The target is a DUF538 domain-containing protein from Pentapetalae.

Target sequence: MSPITPEIRACAEILTGDAICKEKTKSLLKEYDLPDGLLPAEDIEELGYVKDTGFMWVKQKKDIVHKFEKVGKQVSYASEVTGYLEKCKIKKLTGVKSKEVLIWISLTEIYVENPTAEKITMKTPAGISKSFPKSAFEA

Starting minibinder sequence: QLWLVRVEVLDVRDPREVEFQVRRIRRKFAGNKGVASIDFLKEPGNIIVISLIMRDVRAMREVLYEVFRTFRSRGYRLRVRILLYHQ

Folding the sequences together gives this model.
């Protein structure tokens, strides 16, 4: 079941248009002290944001795999990505998987310790957690 | 210590059937404490990768048995890789 309900949509700022949605995604990430390249969605059809809760979603045309070259990390982004933004963190993340060794593992939370931290941490439900240079995820 | 298991479901024409069965297997093992994660992702070449993270060998064997029973009976070919992961 998609977490994007009619009630949530009624409370959301909703944008369409790939270029507009890409810029808003970057600005939202920066507003929450996260690197602005963290959600490199392609062909974005819709972006939603609920200010009161921090809930956001990105709907893109198809699933993609993006390689963050600086750290050699492959991350998959589903056609629907959702999460809750708060200062320095995205939590309850859905639709994002990281390739670890030979398998794809869902990421549930991504955070930095503070706005000036050099590292970003990615967490899974399995207890696997890894940190990387934050600069690898900046646009 | 965790066991990372890659199960490739080969020659997938309609990923919806495979995805449905993986979700059913995930529900079957939801209460098993030896099962940390059962997930999947489509890869190029008409492959769906079932990604398992297991806390012990018994749980791994039980889940793999269910995976093989489920997909082999439906005519799918499978490939398996297993790795012990240290954190």
């Amino acid at each position: 079941m998609s977490p994007i309900t009619p009630e949530i949509r009624a409370c959301a700022e909703i944008l369409t248009g790939d270029a507009i949605c890409k810029e808003k995604t970057k600005s939202l990430l920066k507003e929450y002290d996260l690197p602005d390249g963290l959600l490199p969605a392609e062909d974005i059809e819709e972006l939603g944001y609920v200010k009161d809760t921090g809930f956001m979603w990105v709907k893109q045309k198809k699933d993609i795999v993006h390689k963050f070259e600086k750290v050699g990390k492959q991350v998959s982004y589903a056609s629907e990505v959702t999460g809750y933004l708060e200062k320095c963190k995205i939590k309850k993340l859905t639709g994002v998987k990281s390739k670890e060794v030979l398998i794809w593992i869902s990421l549930t939370e991504i955070y930095v310790e503070n706005p000036t931290a050099e590292k970003i941490t990615m967490k899974t439900p399995a207890g696997i957690s890894k940190s990387f240079p934050k600069s690898a995820f900046e646009a | 210590q965790l066991w990372l298991v890659r199960v490739e479901v080969l020659d997938v024409r309609d990923p919806r059937e495979v995805e449905f069965q993986v979700r059913r297997i995930r529900r079957k093992f939801a209460g098993n404490k030896g099962v940390a994660s059962i997930d999947f992702l489509k890869e190029p070449g008409n492959i769906i990768v079932i990604s398992l993270i297991m806390r012990d060998v018994r749980a791994m064997r039980e889940v793999l048995y269910e995976v093989f029973r489920t997909f082999r009976s439906r005519g799918y070919r499978l490939r398996v890789r297993i790795l012990l992961y240290h954190q």

Nothing here is measured in a lab: the structures and the effect of each mutation are all computed predictions.

The first trial is I53->L, on the binder's third strand, where the isoleucine rests against the target's I103, I105 and A126. When this mutation is applied, the predicted interaction with the target strengthens. The leucine keeps only I105 as a partner. Meanwhile, binder S51 settles against target W104, and binder A36 leaves target A126. Moving the side chain's branch farther from the backbone may let the strand sit more comfortably. I53->L is kept, and this design becomes the baseline, the best so far and the one that new mutations are made on.

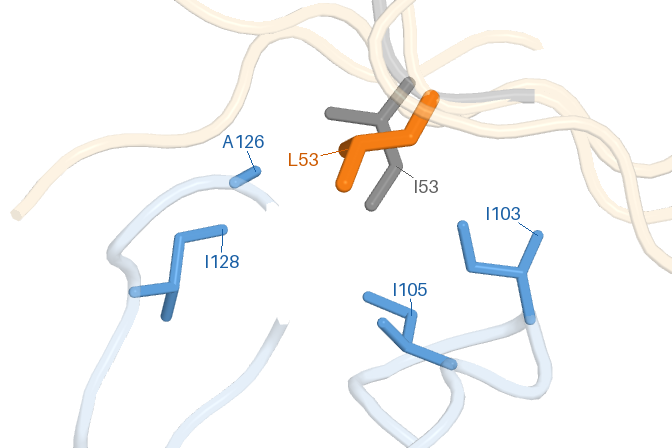
I53->L beside target I103, I105, A126 and I128, with the old side chain in gray, the new one in orange and target residues in blue. Each close-up shows one of several predicted models, with close polar atoms joined by dashes; only those that persist from model to model count as bonds in the text.

Next comes Y85->Q, on the fourth strand, where the tyrosine only grazes target I128 and K130. The variant's affinity is estimated to be far lower than the baseline's. No reliable bound arrangement emerges. Such light contacts hardly explain the loss, though the aromatic ring may support the binder's own sheet.

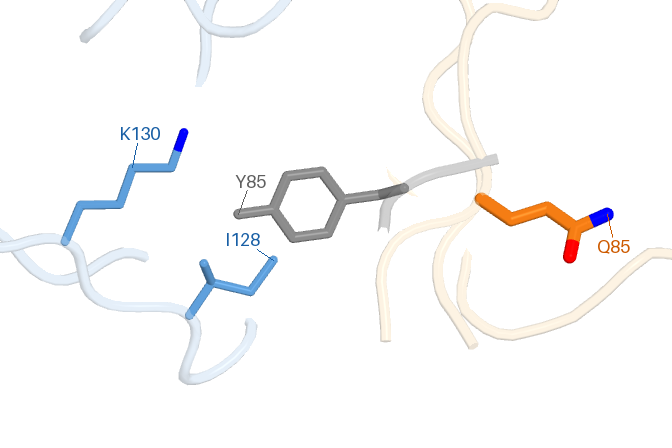
Y85->Q, shown with target I128 and K130.

D39->K and L41->D arrive together on the second strand. Binder D39 lies against target K97 and hydrogen-bonds to S106, while binder L41 touches target S76 and W104. The pair is expected to weaken the complex greatly, and the binder can no longer be placed with confidence. A lysine facing K97 could be repelled, and an aspartate is a poor nonpolar partner for W104, but this trial cannot separate the two effects.

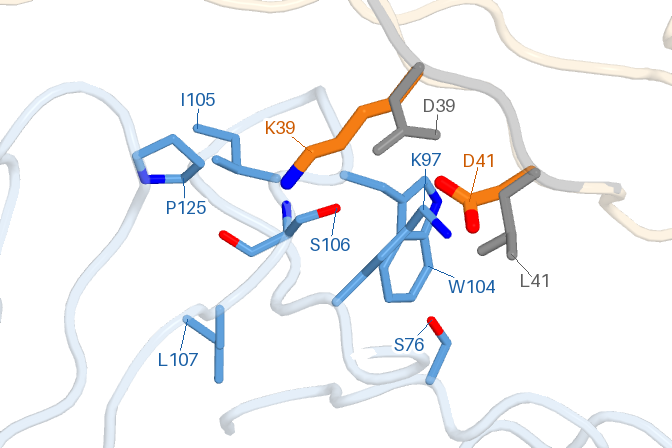
D39->K and L41->D laid onto the baseline's pose, near target S76, K97, W104 and S106.

V49->L enlarges a third-strand residue that has no consistent contact with the target. The binder bearing it is predicted to stick far worse than the baseline. Its position becomes uncertain, so contacts offer no explanation. Perhaps the site needs valine's small size and its preference for strands.

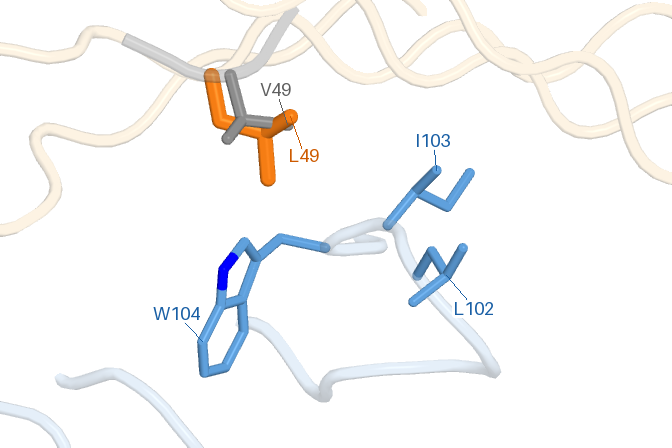
V49->L, with target L102, I103 and W104.

L53->F puts an aromatic ring where the binder's leucine meets target I105. Adding it should make binding much weaker, as modelled. The variant finds no convincing place on the target. Since leucine and isoleucine both fit here, the likely problem is the ring's bulk.

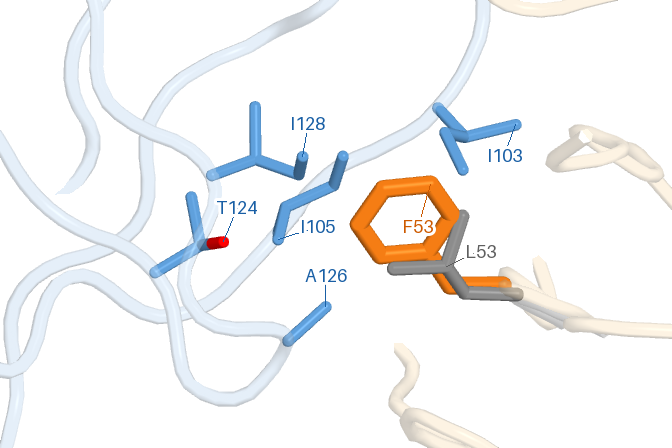
L53->F among target I103, I105, T124, A126 and I128.

The next trial combines L41->V and L83->F. Binder L41 leans on target S76 and W104, and binder L83, on the fourth strand, lies against target V101 and L102. Given these mutations, computed binding drops sharply. Both new residues keep the old partners, and V41 adds target K97. Binder E43 also gains a salt bridge to target K99, and binder V49 reaches target W104. These added contacts do not explain the drop, and neither mutation can be singled out.

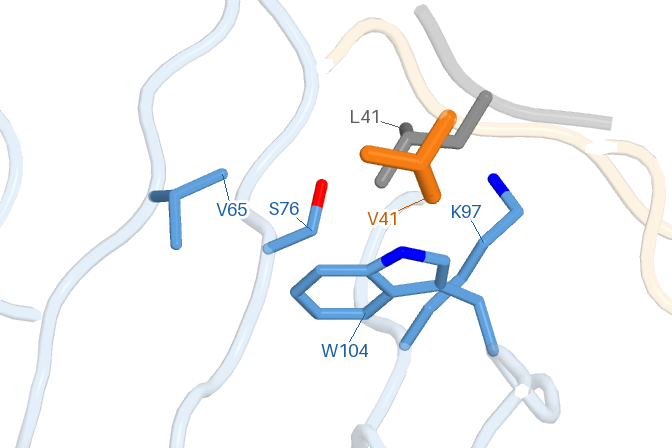
L41->V, with target V65, S76, K97 and W104.

L41->D is now tried alone, replacing the leucine that touches target S76 and W104. With this mutation, the binder's hold on the target is expected to weaken greatly. The aspartate forms a salt bridge with target K97, and binder L2, R6 and A36 pick up contacts. However, binder E43 and S51 lose their hydrogen bonds to target W104 and its backbone, respectively. The new charge pair seems poor compensation for a loosened grip around the tryptophan.

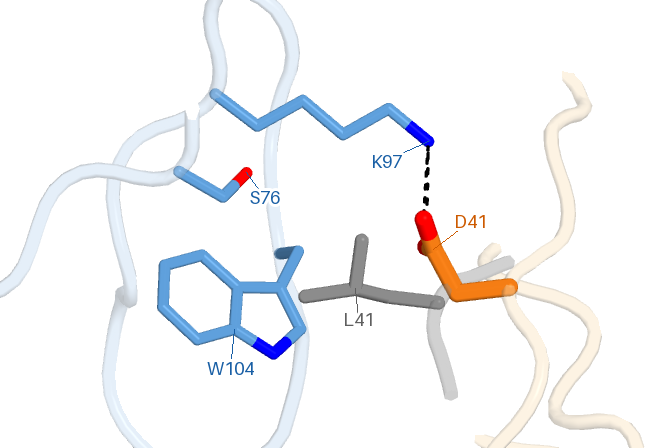
L41->D beside target S76, K97 and W104.

R55->K changes a binder loop residue that just brushes target A126. This variant's affinity is estimated to be close to the baseline's. The lysine makes no lasting contact, while binder L53 now reaches A126. Trading one positive side chain for another at the rim probably matters little, and the baseline keeps R55.

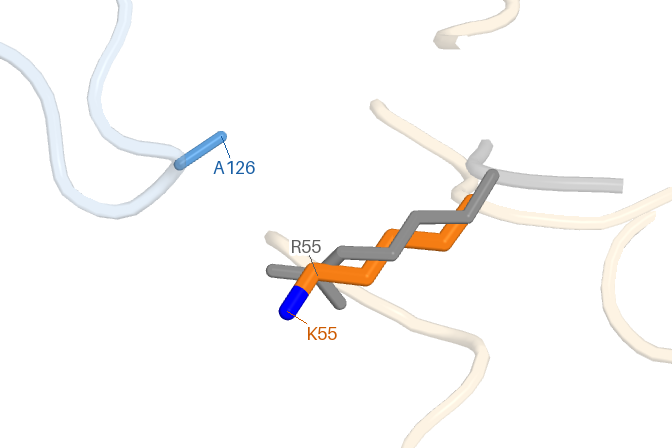
R55->K near target A126.

L83->V shortens the binder side chain that lies against target V101 and L102. It is expected to strengthen the complex. The valine touches only L102, so extra contact is not the explanation. Its compact shape and liking for strands may suit this spot, which would also fit the poor showing of the pair containing L83->F. L83->V joins I53->L in the baseline.

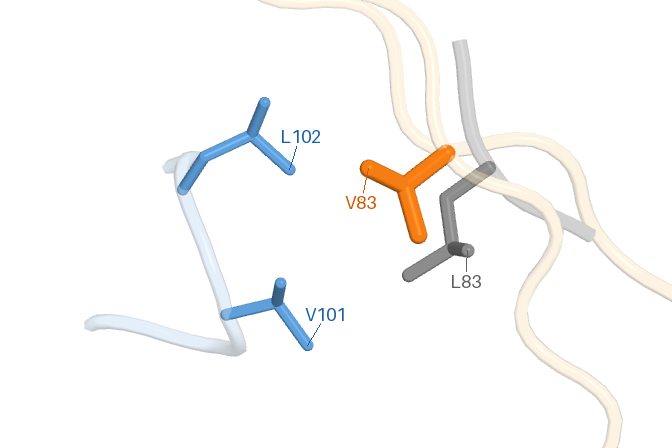
L83->V, with target V101 and L102.

E43->V replaces the second-strand glutamate that hydrogen-bonds to target W104. The binder carrying it is predicted to hold on far less well than the baseline. The valine has no stable contact with the target, although binder A36 gains target A126 and binder D39 bonds to the backbone of target S106. A valine side chain cannot accept a hydrogen bond from the tryptophan's ring NH, which is the likely cost.

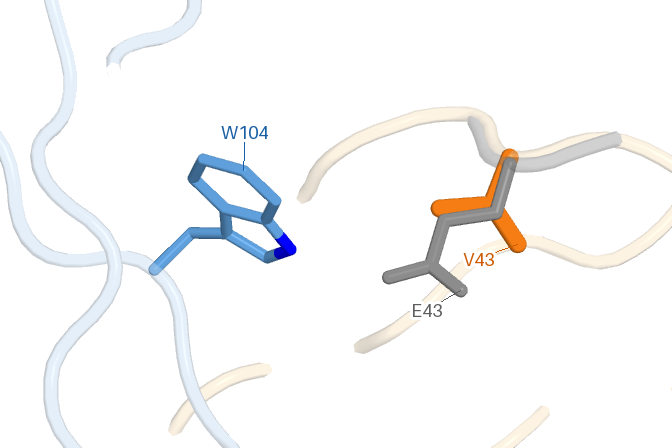
E43->V next to target W104.

V49->Y alters a valine that, in the current baseline, lightly touches target W104. Adding it is expected to make binding much weaker, and no dependable model of the complex results. Leucine and tyrosine have now both fared badly here, suggesting that the position has little spare room.

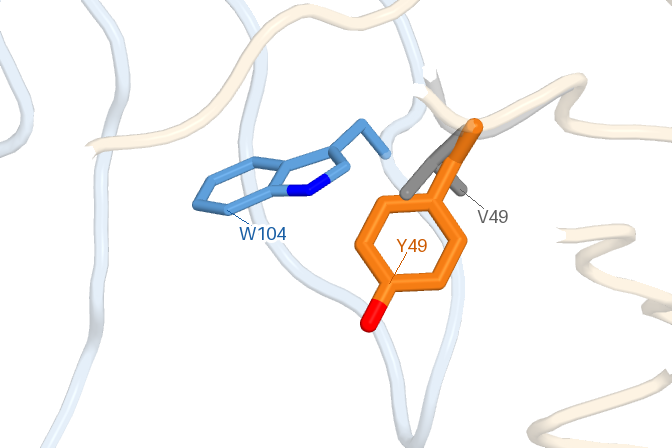
V49->Y laid onto the baseline's pose, with target W104.

L53->I restores the starting residue in place of the leucine that contacts target I105. Given this reversal, predicted binding drops. The isoleucine regains target I103 and A126, and binder V83 picks up target V101. But binder L4 loses target L102, and binder S51 no longer nestles against target W104. This mirrors the first trial and supports the idea that leucine helps its neighbors seat properly.

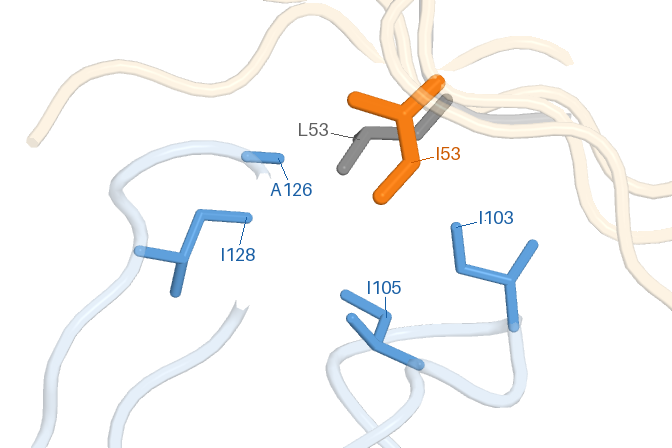
L53->I among target I103, I105, A126 and I128.

A36->S and E43->K both fall on the second strand. Binder A36 skims target A126, and binder E43 hydrogen-bonds to target W104. When both are applied, the modelled interaction weakens severely, leaving the binder's placement unclear. Lysine cannot accept the hydrogen bond and brings positive charge near target K99. That could be enough, judging by E43->V, but the serine's share is unknown.

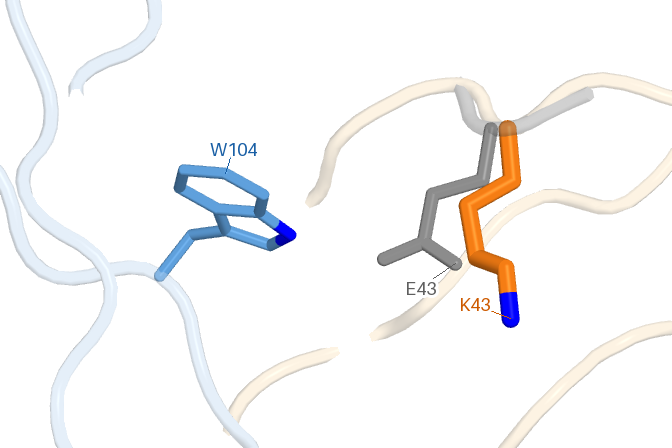
E43->K laid onto the baseline's pose, beside target W104.

L41->D returns, now on the baseline carrying V83, where the leucine still meets target S76 and W104. The variant's affinity is estimated to be lower than the baseline's. The salt bridge to target K97 forms again, and binder L4 and Y85 reach target E100. Binder D39, however, loses K97, and binder E43 again loses its bond to W104. In both backgrounds, the leucine appears to help keep the target's tryptophan positioned for that bond.

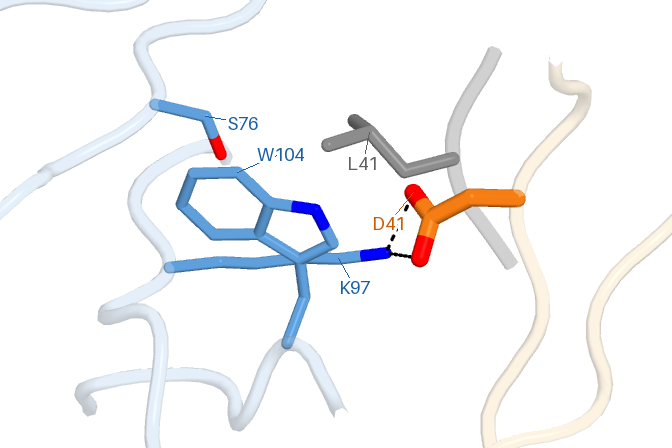
L41->D, shown with target S76, K97 and W104.

L2->Y and F40->Y introduce two tyrosines. Binder L2, on the first strand, rests on target I128, while binder F40, on the second, has only a glancing contact with target K97. Together they are expected to strengthen the complex. Each tyrosine keeps its predecessor's contact, so the cause is not evident. Y2 might cover I128 more broadly, or Y40 might benefit the fold, but neither is tested alone. Both enter the baseline.

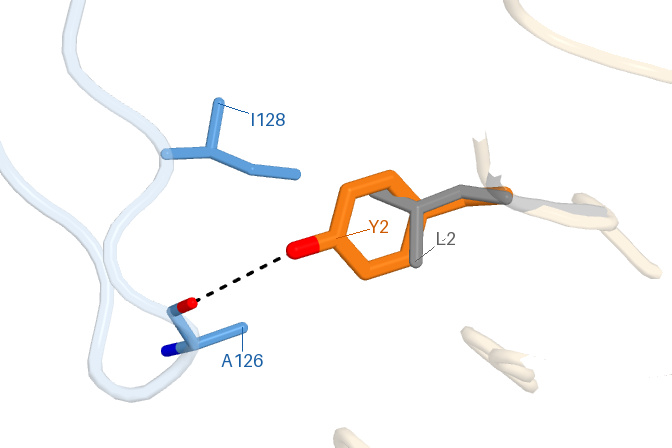
L2->Y, with target A126 and I128.

Y85->E replaces a tyrosine that by now lies against target V101 and hydrogen-bonds to target K130. The binder bearing it is predicted to stick worse than the baseline. The glutamate scarcely reaches V101 and, despite its charge, forms no salt bridge with K130. Together with Y85->Q, this suggests that a flexible polar side chain cannot stand in for the ring.

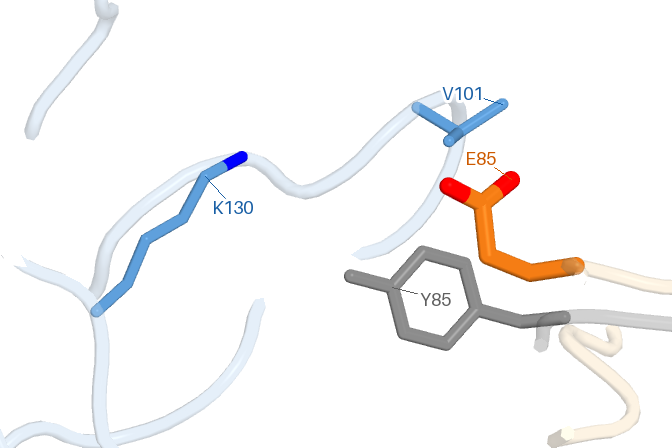
Y85->E near target V101 and K130.

Another trial pairs V5->L with E43->L. Binder V5, on the first strand, makes marginal contact with target I103, and binder E43 has its hydrogen bond to target W104. Adding the two leucines should make binding far weaker, according to the prediction, which gives no trustworthy bound structure. Losing the glutamate's bond is again a plausible cause, though a larger residue at position 5 could also strain the fold.

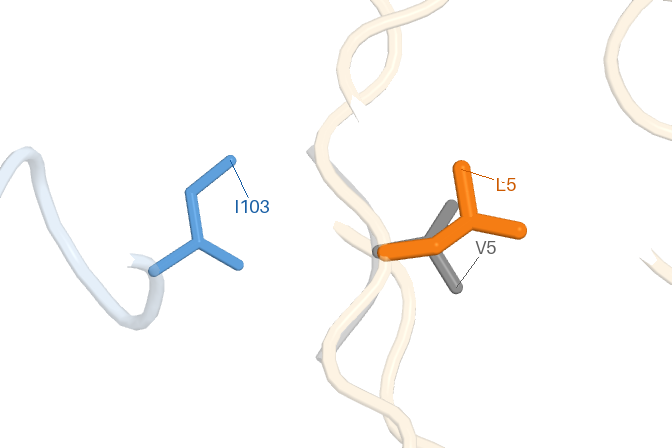
V5->L beside target I103.

R55->K is tried on the updated baseline, where the arginine still only grazes target A126. Given this mutation, computed binding stays about level. The lysine again finds no regular partner, as might be expected of a peripheral position, and it is not kept.

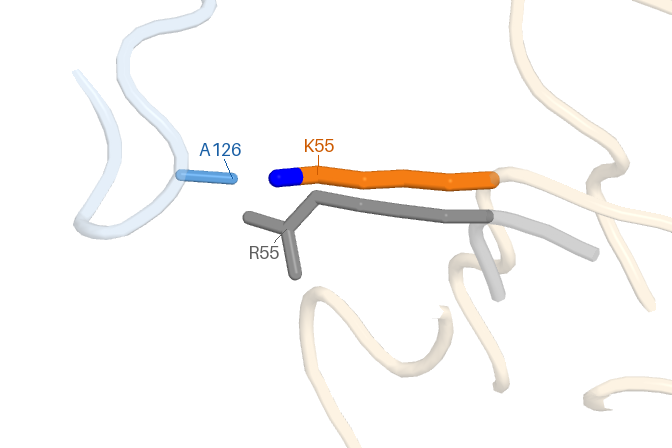
R55->K, shown with target A126.

E43->A and Y85->S shrink two binder side chains: the glutamate bonded to target W104, and the tyrosine that meets target V101 and K130. When both are applied, the predicted interaction weakens greatly, and no well-defined complex remains. Each position has already proved sensitive on its own, so both losses may contribute.

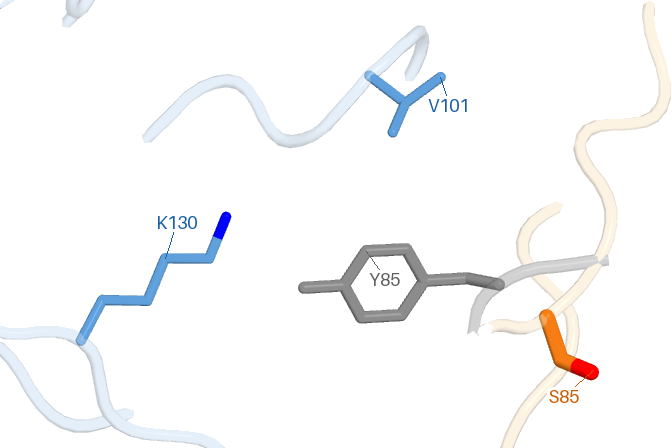
Y85->S laid onto the baseline's pose, with target V101 and K130.

The best design overall carries L2->Y, F40->Y, I53->L and L83->V, and it is predicted to bind far better than the starting minibinder.

Final sequence: QYWLVRVEVLDVRDPREVEFQVRRIRRKFAGNKGVASIDYLKEPGNIIVISLLMRDVRAMREVLYEVFRTFRSRGYRLRVRIVLYHQ

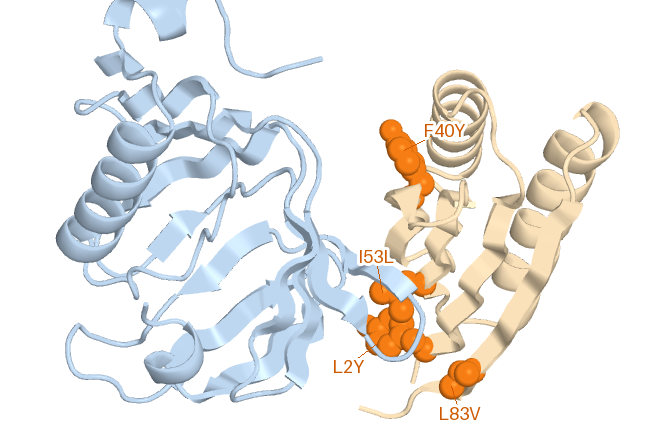
The whole final complex, with the target in pale blue, the binder in pale orange and the side chains that differ from the start as orange spheres.

For this target, the predictions favor a binder sheet that covers the nonpolar stretch from V101 to I105, with particular care around W104. That tryptophan is met by a leucine at binder position 41, a hydrogen-bond-accepting glutamate at 43, and a small serine at 51 that also bonds to its backbone. Nearby, binder D39 meets target K97 and S106, binder L4 covers target V101 to I103, and binder R6 and R81 lie against target L102. Of these binder residues, only L41 and E43 are tested individually.

Elsewhere, the predictions favor the right shape over extra contacts. They prefer leucine to isoleucine or phenylalanine at binder position 53, which ends up against target I103, I105 and I128, and they prefer compact valines at 49 and 83. Tyrosine suits binder position 85, offering a ring to target V101 and a hydrogen bond to K130. Tyrosines at binder positions 2 and 40 are favored as a pair, and 55 takes arginine or lysine about equally. The changes to avoid are added bulk at 49 or 53, removal of the glutamate at 43 or the ring at 85, and an aspartate at 41, even though it offers a salt bridge to target K97.